Interviewer: What is the target, and where does the binder sit?

Designer: It is a putative adenylate kinase from Euryarchaeota, possibly a single domain of it. The binder, a nanobody, sits on helices and loops where hydrophobic patches lie among charged residues, many of them acidic. Structures and outcomes are computed, with each effect judged by a prediction model's score for the interface and nothing measured in a lab.

Interviewer: The target sequence is MMIALSGTPGTGKTSVARELQKRGVPVTYATDTVGPYRIGEDPDRDTDIIDDERWVSEFTPVNGIVEGHLTHLLPADRIIILRCHPSILKDRLKKRGYSEVKIQENIEAEILDVTLAEAFDIHDEEKLYEIDTTHMDIAECADKIEEIIRGTAQPSIGIVDWLISCGDML

The starting nanobody is EVQLVESGGGLVQPGRSLTLSCAASGFTLSISVMGWYRQAPGKQRELVAAIKFKETYYADSVKGRFTISRDNAKNSIYLQMNSLRPEDTALYYCARFVLTGDTVERVWGQGTQVTVSS

A model of the two together, with the target as the first chain:
């Protein structure tokens, strides 16, 4: 069983994946798998350009969690999308040294539900699980993800509406 | 690769209507969240309307006058602009979000100019 752990950068994916790994859950980090698919750089955003279509089509299924902000594109059995309040996300991305342009793009994507919309476009709703991490520590989030791994959690989407509460940040 | 081509701009009198079109190509994953932005001279680019899932968003300055819509068969979105005002004068951009290997970016078209003048 392959389970995707996705979400906008800064939503806590890596920290939660490390906690799950400490608990004995198999974890694959997408960043360790994208190297062969790098096709260039975007100097305006100081980031790599990845051939996402090839990465998705050529990805060999693995057992356990696959962590990364594109993993919702994979043909996983269950898709977990971490959500985070845009103000908290903004502060975390600032600490990472993201440019103002890159920060604004990521917070707009979180407000507009881009990751969820992409997942919904290609997966059945019954595979989708959103977790709002805004007021949740790493251990609590890992507990909820383990329920999803065990199949005891119910699918859930539409659990936040940042557009109503944070539309002025667009 | 995604390409976005806006059309439908022009010079119009106040109170008139225009329909902007945005044709997308190369789309496979993200047509469900798209938006119209505008940039007036000397101002920052601002979101005017967005369409996501089954929901729409409108900036307060255009609510009740502008309508965003989607035609999946033509792989296009539209912006119907009614009751145009001089302050709607701007370069209008269609945009979508592209998730990359390590970040998110907005992809823009070239823009289409709307000028509202007596």
């Amino acid at each position: 069983m392959m389970i995707a752990l996705s979400g906008t950068p800064g939503t806590g994916k890596t920290s939660v994946a490390r906690e799950l790994q400490k608990r004995g859950v198999p974890v694959t980090y997408a960043t360790d798998t994208v190297g062969p698919y790098r096709i260039g750089e975007d100097p305006d955003r100081d980031t790599d350009i990845i051939d996402d279509e090839r990465w998705v089509s050529e990805f060999t299924p693995v057992n356990g969690i696959v962590e990364g902000h594109l993993t919702h594109l994979l043909p996983a059995d269950r898709i977990i999308i971490l959500r985070c309040h845009p103000s908290i996300l903004k502060d975390r991305l600032k600490k990472r040294g993201y440019s103002e342009v890159k920060i604004q793009e990521n917070i707009e994507a979180e407000i507009l539900d881009v990751t969820l919309a992409e997942a919904f476009d290609i997966h059945d709703e019954e595979k989708l699980y959103e977790i709002d991490t805004t007021h949740m520590d790493i251990a609590e989030c890992a507990d909820k993800i383990e329920e999803i791994i065990r199949g005891t959690a119910q699918p859930s989407i539409g659990i936040v509406d940042w557009l109503i509460s944070c539309g002025d940040m667009l | 690769e995604v390409q976005l081509v806006e059309s439908g701009g022009g010079l119009v009198q106040p109170g008139r209507s225009l329909t902007l079109s945005c044709a997308a190509s190369g789309f496979t994953l993200s047509i469900s969240v798209m938006g119209w932005y505008r940039q007036a001279p000397g101002k920052q680019r601002e979101l005017v309307a967005a369409i996501k899932f089954k929901e729409t968003y409108y900036a307060d300055s255009v609510k009740g006058r502008f309508t965003i819509s989607r035609d999946n068969a033509k792989n296009s979105i539209y912006l119907q602009m009614n009751s145009l005002r001089p302050e709607d004068t701007a370069l209008y951009y269609c945009a979508r979000f592209v998730l990359t290997g390590d970040t998110v970016e907005r992809v823009w078209g070239q823009g289409t100019q709307v000028t509202v003048s007596s």

Numbering each chain sequentially, without an antibody scheme, how do they meet?

Designer: The binder's CDR3 runs past target His69 and Leu70 and along the stretch from Lys102 to Glu118. CDR1 touches target Val114, while CDR2 reaches Asp113, Phe120 and Leu163. The framework meets target Glu108 and Leu170.

Interviewer: The first round changes the binder's Leu99 to Val and Thr103 to Asp, both in CDR3. What happens?

Designer: Predicted binding is about the same, so the start remains the current lead. Val99 loses target Val114 but gains His69, His72 and a backbone hydrogen bond to Glu118. Asp103 trades a hydrogen bond to target Asn106 for a salt bridge with Arg45, while nearing the like-charged Glu105. Gains and losses may cancel.

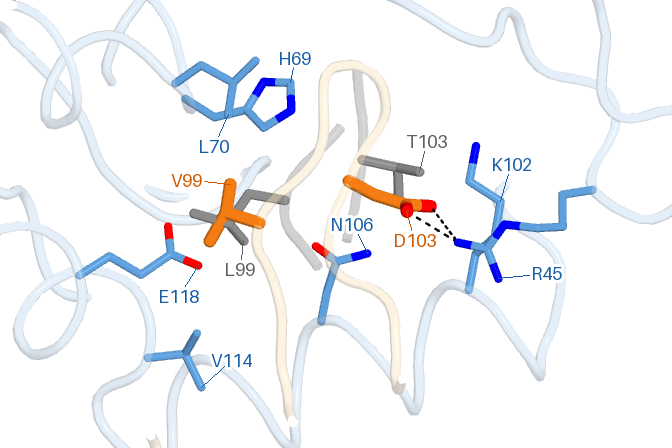
Leu99 to Val and Thr103 to Asp, with old side chains gray, new ones orange, and target residues including Arg45, His69 and Glu118 blue. In every panel, a dashed line is a polar contact in that particular model; the discussion ignores those that don't recur across predictions.

Interviewer: What about Val33 to Met in CDR1, with Thr100 to Val in CDR3?

Designer: That pair is predicted to bind far more weakly. Val33 rests against target Val114, and Thr100 makes a backbone hydrogen bond to His69. The variant cannot be placed reliably, so its contacts offer no explanation, and neither mutation can be blamed alone.

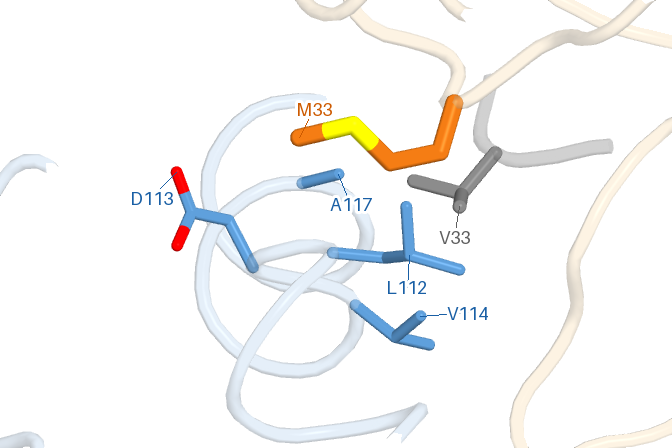
Val33 to Met beside target Leu112, Val114 and Ala117.

Interviewer: And Thr100 to Gly by itself?

Designer: It is level by the score and is not kept. Glycine only grazes target Asp52, His69 and Leu70, and binder Asp102 loses its hydrogen bond to target Thr47. The threonine side chain appears to contribute little.

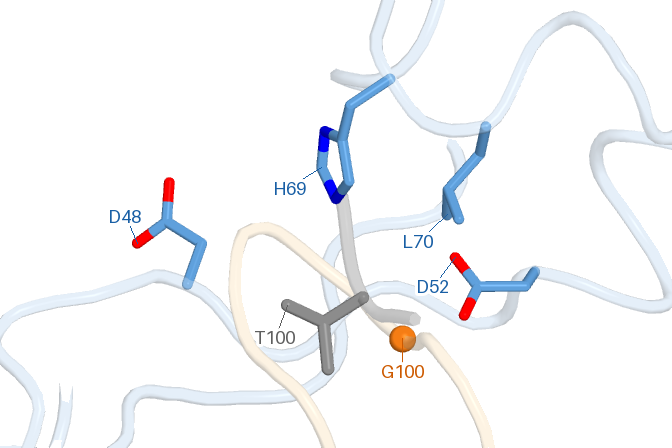
Thr100 to Gly near target Asp52, His69 and Leu70.

Interviewer: How does Val33 to Leu fare with Thr103 to Ile?

Designer: It is far inferior by the score, with no dependable pose. Leucine might crowd the contact with target Val114, and isoleucine lacks the hydroxyl that Thr103 offers target Asn106, but both explanations are conjecture.

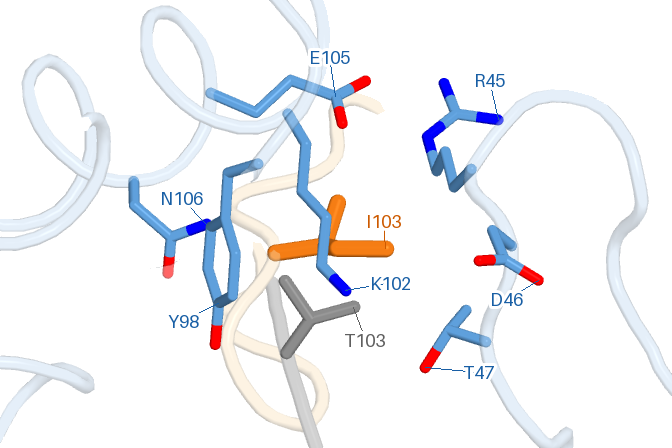
Thr103 to Ile, overlaid on the earlier design's pose, with target Thr47, Lys102 and Asn106.

Interviewer: What does Tyr57 to Ser do in CDR2?

Designer: It is predicted to weaken binding. Tyrosine spans target Leu163 and Leu170, whereas serine reaches only Leu163, so a large ring seems useful for covering both hydrophobic side chains. Binder Asp102 also loses its hydrogen bond to target Thr47.

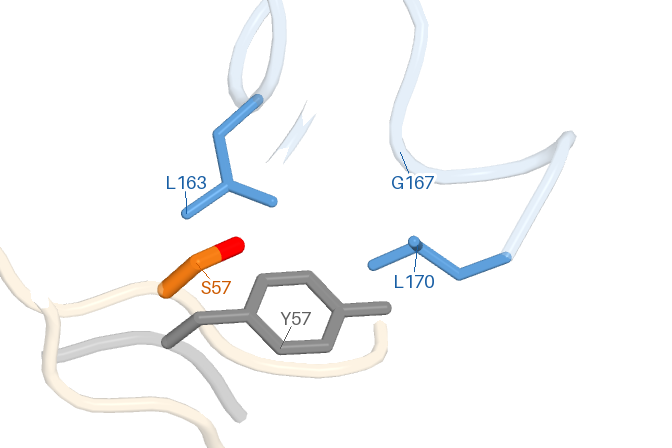
Tyr57 to Ser with target Leu163, Gly167 and Leu170.

Interviewer: Back in CDR3, what comes of Phe97 to Ile with Val104 to Leu?

Designer: Predicted binding is much weaker. In the current lead, Phe97 lies against target Glu108, Ala109, Leu112 and Val114, and Val104 against Asn106 and Ala109. Both replacements are hydrophobic too, which suggests shape matters, though the variant's placement is too uncertain to show how.

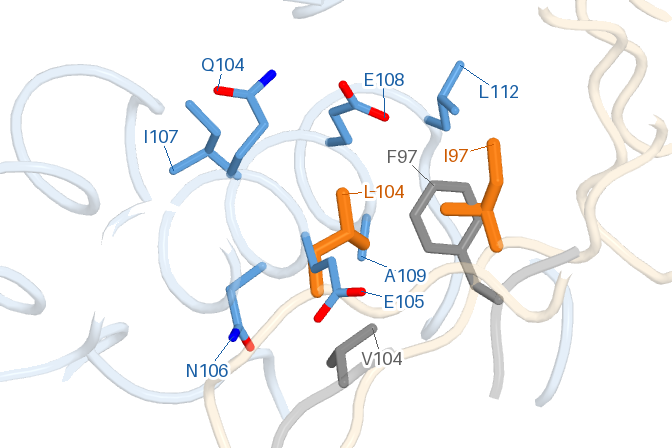
Phe97 to Ile and Val104 to Leu, overlaid on the earlier design's pose, with target Asn106, Ala109 and Leu112.

Interviewer: And Leu99 to Tyr?

Designer: That is inferior by the score, so the start is still the current lead. Leucine fits among target Leu70, Val114 and Glu118. A tyrosine ring may be too bulky there, but there is no trustworthy pose to confirm it.

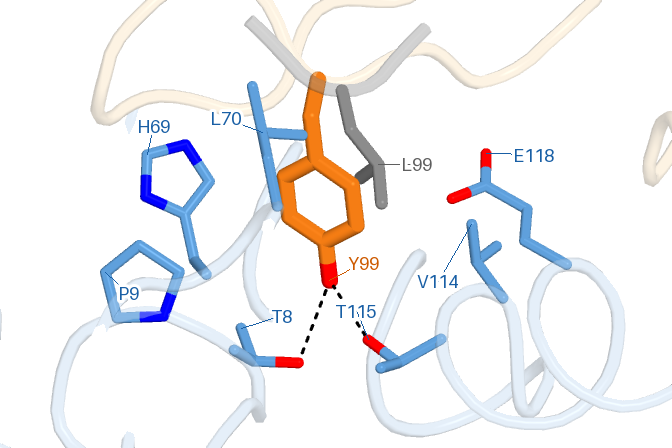
Leu99 to Tyr among target Leu70, Val114 and Glu118.

Interviewer: What about Leu99 to Ile with Gly101 to Phe, also in CDR3?

Designer: This variant is predicted to bind more tightly and becomes the current lead. Ile99 keeps leucine's partners and adds target His69, His72 and a backbone hydrogen bond to Glu118. Where Gly101 hardly reached the target, Phe101 lies against Ala30, Thr31, Val34, Ile50 and Leu70, with backbone hydrogen bonds to Asp52 and His69. Covering that largely hydrophobic patch plausibly helps, although the round does not separate the two mutations.

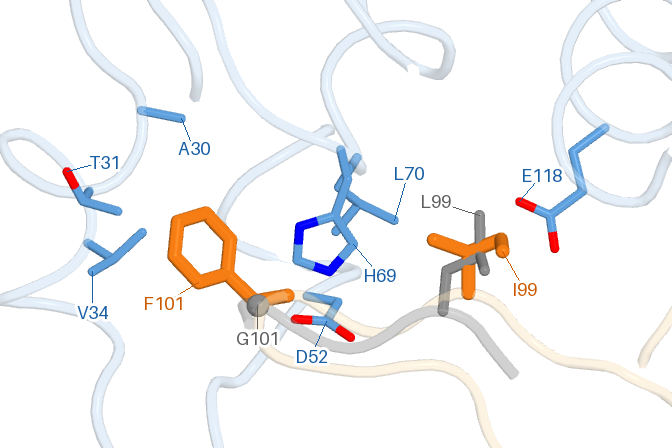
Leu99 to Ile and Gly101 to Phe with target Ala30, Val34, His69 and Glu118.

Interviewer: On that design, what does Thr103 to Glu do?

Designer: Predicted binding hardly moves, and threonine stays. Here Thr103 makes only a backbone hydrogen bond to target His69. Glutamate forms a salt bridge with target Lys102 and hydrogen bonds to Tyr98 and Asn106. Perhaps the cost of stripping water from its charge offsets them.

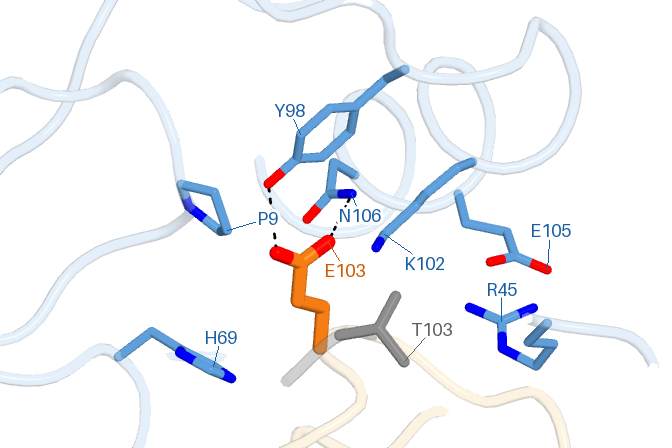
Thr103 to Glu near target Tyr98, Lys102 and Asn106.

Interviewer: And Thr103 to Gly?

Designer: It ties by the score and is not carried forward. The backbone hydrogen bond to target His69 survives without a side chain, which suggests this design asks little of the side chain at that position.

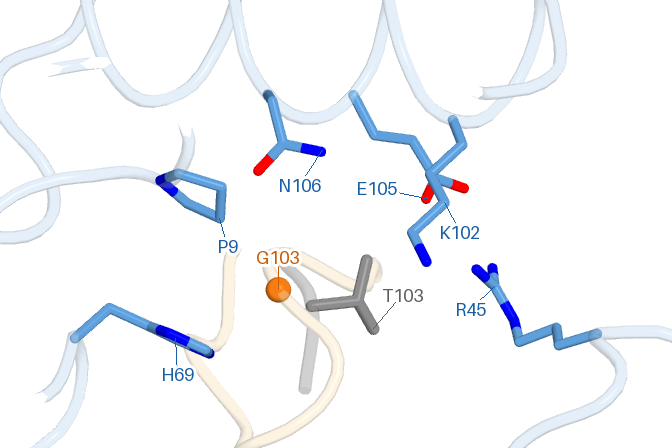
Thr103 to Gly near target His69, Lys102 and Asn106.

Interviewer: How does Phe97 to Trp fare?

Designer: It is predicted to strengthen binding and joins the current lead. Tryptophan keeps phenylalanine's contacts with target Leu112 and Val114, and adds packing and a hydrogen bond to Glu108. Its larger ring carries an NH donor, which probably suits a hydrophobic patch with an acidic edge. Binder Thr103 and Arg106 also gain hydrogen bonds to target Asn106 and Glu105, respectively.

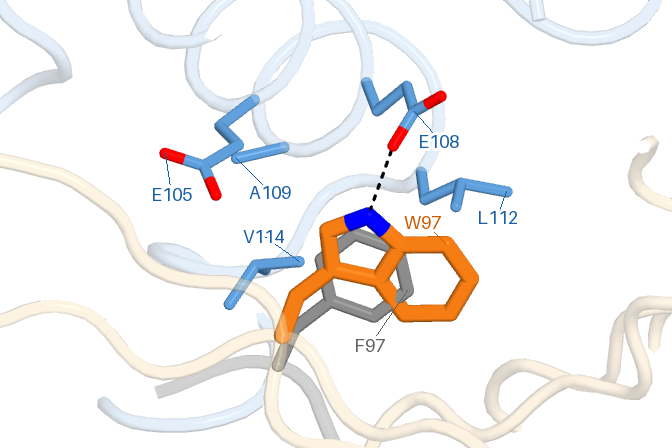
Phe97 to Trp with target Glu108, Leu112 and Val114.

Interviewer: What follows from Val33 to Thr, with Phe53 to Trp in CDR2?

Designer: The score is essentially unchanged, and neither is kept. Thr33 holds target Leu112 but loses Val114, while Trp53 adds Leu116 to phenylalanine's partners, Ala117 and Phe120. One hydrophobic contact may simply replace another.

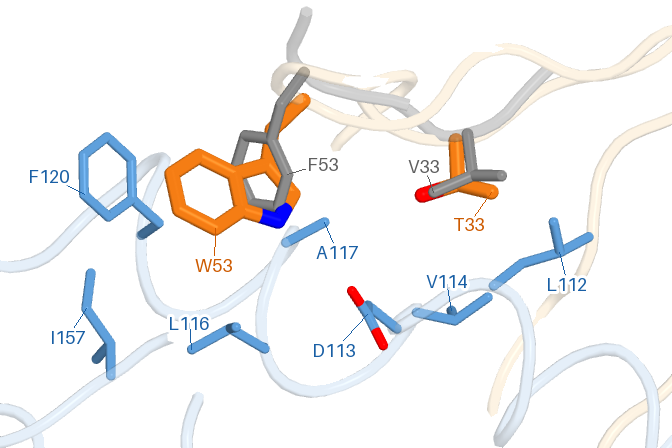
Val33 to Thr and Phe53 to Trp with target Leu112, Val114, Leu116 and Phe120.

Interviewer: And Ile31 to Asn, in CDR1?

Designer: It is superior by the score, giving a new current lead. Isoleucine merely rests against target Asp121. Asparagine keeps that contact and adds side-chain and backbone hydrogen bonds, so an amide appears to suit the carboxylate better than a hydrocarbon does. In CDR3, Phe101 and Thr103 also gain backbone hydrogen bonds to target Asp52 and His69, respectively.

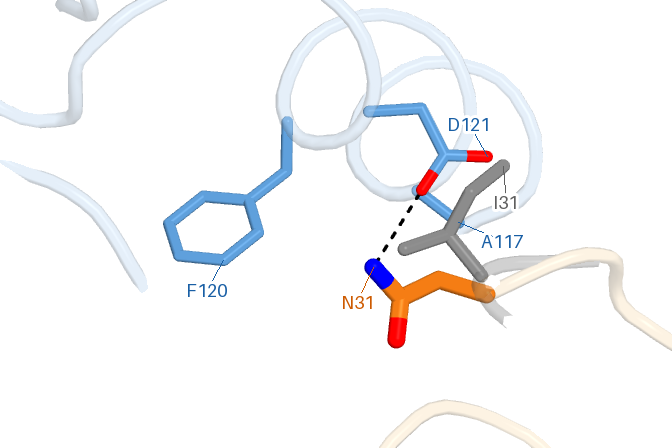
Ile31 to Asn beside target Ala117, Phe120 and Asp121.

Interviewer: What does Thr100 to Asp do?

Designer: The variant is predicted to bind more weakly, so threonine stays. The backbone hydrogen bond to target His69 persists, but neighbouring binder Phe101 loses its own to target Asp52. Since glycine was tolerated earlier, the likelier problem is a negative charge near Asp52 rather than the loss of threonine.

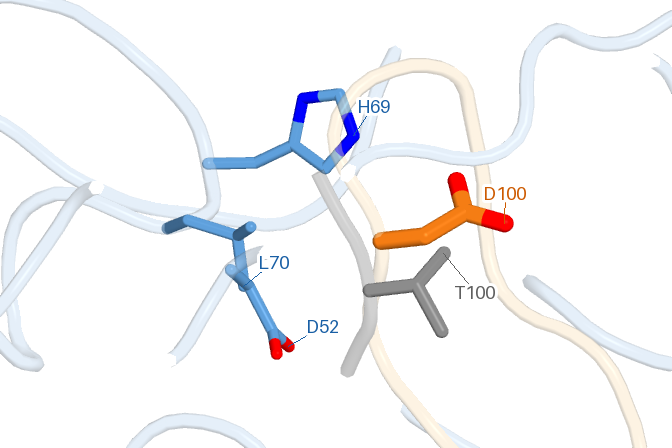
Thr100 to Asp near target Asp52, His69 and Leu70.

Interviewer: How about Ser30 to Tyr in CDR1?

Designer: Predicted binding is much the same, and the current lead stands. Serine just brushes target Asp121, while tyrosine lies against it. A ring touching a carboxylate probably offers little.

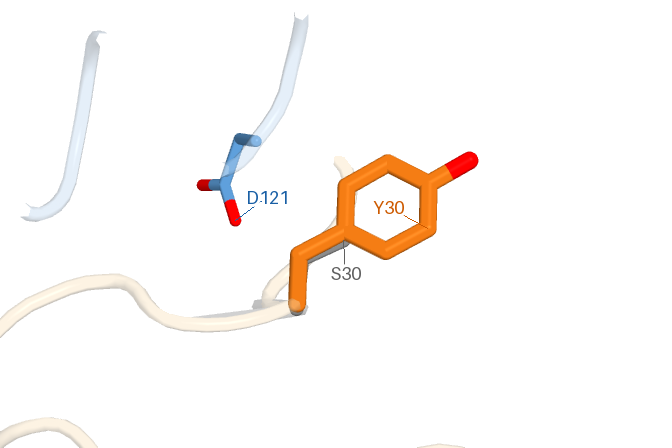
Ser30 to Tyr beside target Asp121.

Interviewer: And Val33 to Pro?

Designer: It is comparable by the score, so valine stays. Proline keeps target Leu112 and Val114 and adds Ala117. Among other shifts, binder Lys52 gains a salt bridge with target Asp161, while binder Arg106 loses one with Glu105. Another compact side chain seems to fit.

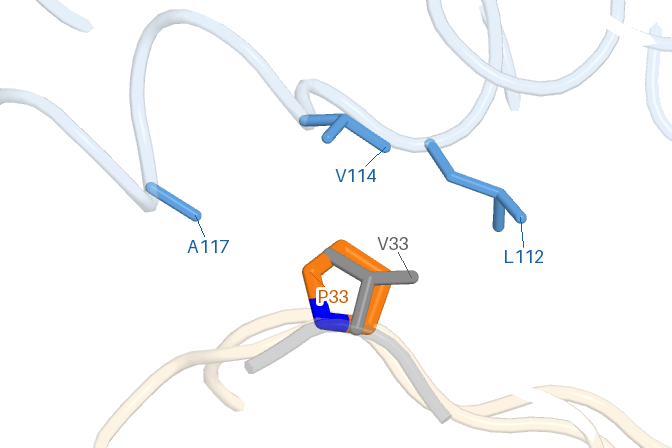
Val33 to Pro with target Leu112, Val114 and Ala117.

Interviewer: What happens with Val33 to Met and Tyr57 to Phe together?

Designer: They are predicted to weaken binding greatly and are dropped. Met33 keeps target Leu112 and Val114, and Phe57 keeps Leu163 and Leu170 but loses Gly167. Binder Ile99 and Phe101 lose backbone hydrogen bonds to target Glu118 and Asp52. The local contacts hardly explain so large a fall. Every variant with Met or Leu at binder position 33 fares badly, hinting at crowding, but each carries a second mutation.

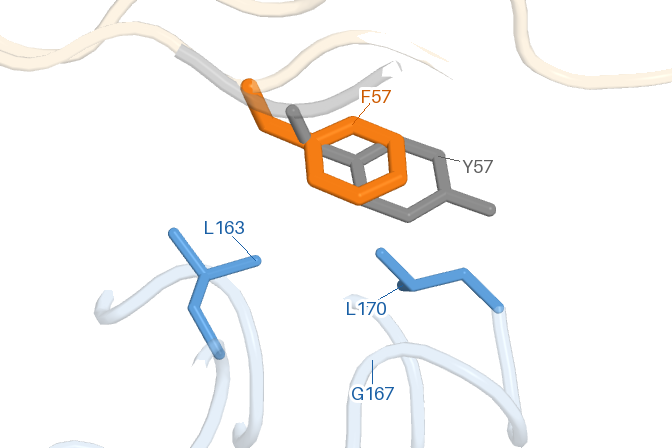
Tyr57 to Phe with target Leu163, Gly167 and Leu170.

Interviewer: And Lys54 to Glu in CDR2, with Val104 to Ala in CDR3?

Designer: Tighter binding is predicted, and both enter the current lead. Neither residue at position 54 touches the target steadily. Ala104 gives up valine's contacts with target Glu105 and Ala109 but stays against Asn106, gaining a backbone hydrogen bond to it. A smaller side chain may let the backbone approach, although the contacts do not establish which mutation helps.

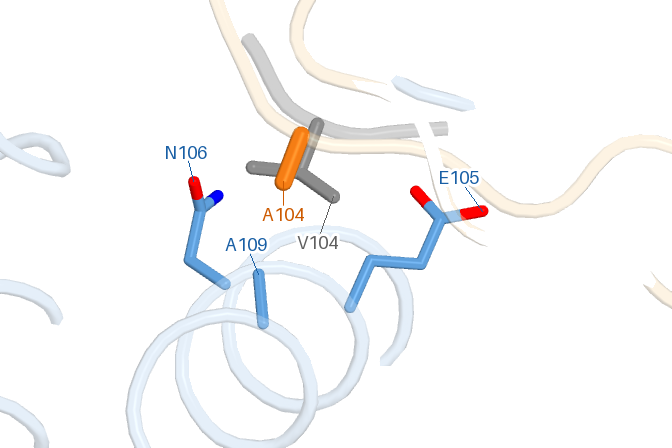
Val104 to Ala beside target Glu105, Asn106 and Ala109.

Interviewer: Which design ranks highest overall?

Designer: That one, which is far superior to the start by the score and has a confidently predicted interface. It carries Ile31 to Asn, Lys54 to Glu, Phe97 to Trp, Leu99 to Ile, Gly101 to Phe and Val104 to Ala.

Its sequence is EVQLVESGGGLVQPGRSLTLSCAASGFTLSNSVMGWYRQAPGKQRELVAAIKFEETYYADSVKGRFTISRDNAKNSIYLQMNSLRPEDTALYYCARWVITFDTAERVWGQGTQVTVSS

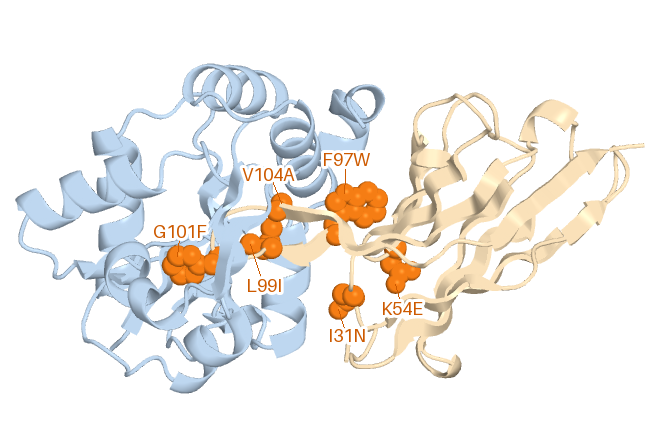
The whole final complex, with the target pale blue, the binder pale orange, and side chains that differ from the start as orange spheres.

Interviewer: So what does this target want from a binder?

Designer: The predictions favor covering its hydrophobic patches while donating hydrogen bonds to the acids beside them. Single mutations support binder Trp97 against target Glu108, Leu112 and Val114, binder Asn31 against Asp121, and binder Tyr57 across Leu163 and Leu170. Paired mutations support, less directly, a branched aliphatic Ile99 by target Leu70, an aromatic Phe101 over Val34 and Ile50, and a small Ala104 by Asn106.

Binder Lys52 and Arg106 supply positive charge to target Asp113, Glu105 and Glu108, though neither is varied, and binder Phe53 lays a ring against target Phe120. Extra contacts from binder positions 30 and 103 bring no clear gain.

The predictions disfavor serine at binder position 57, tyrosine at 99 and aspartate at 100. More tentatively, they favor keeping 97 aromatic and 33 compact, avoiding methionine or leucine there.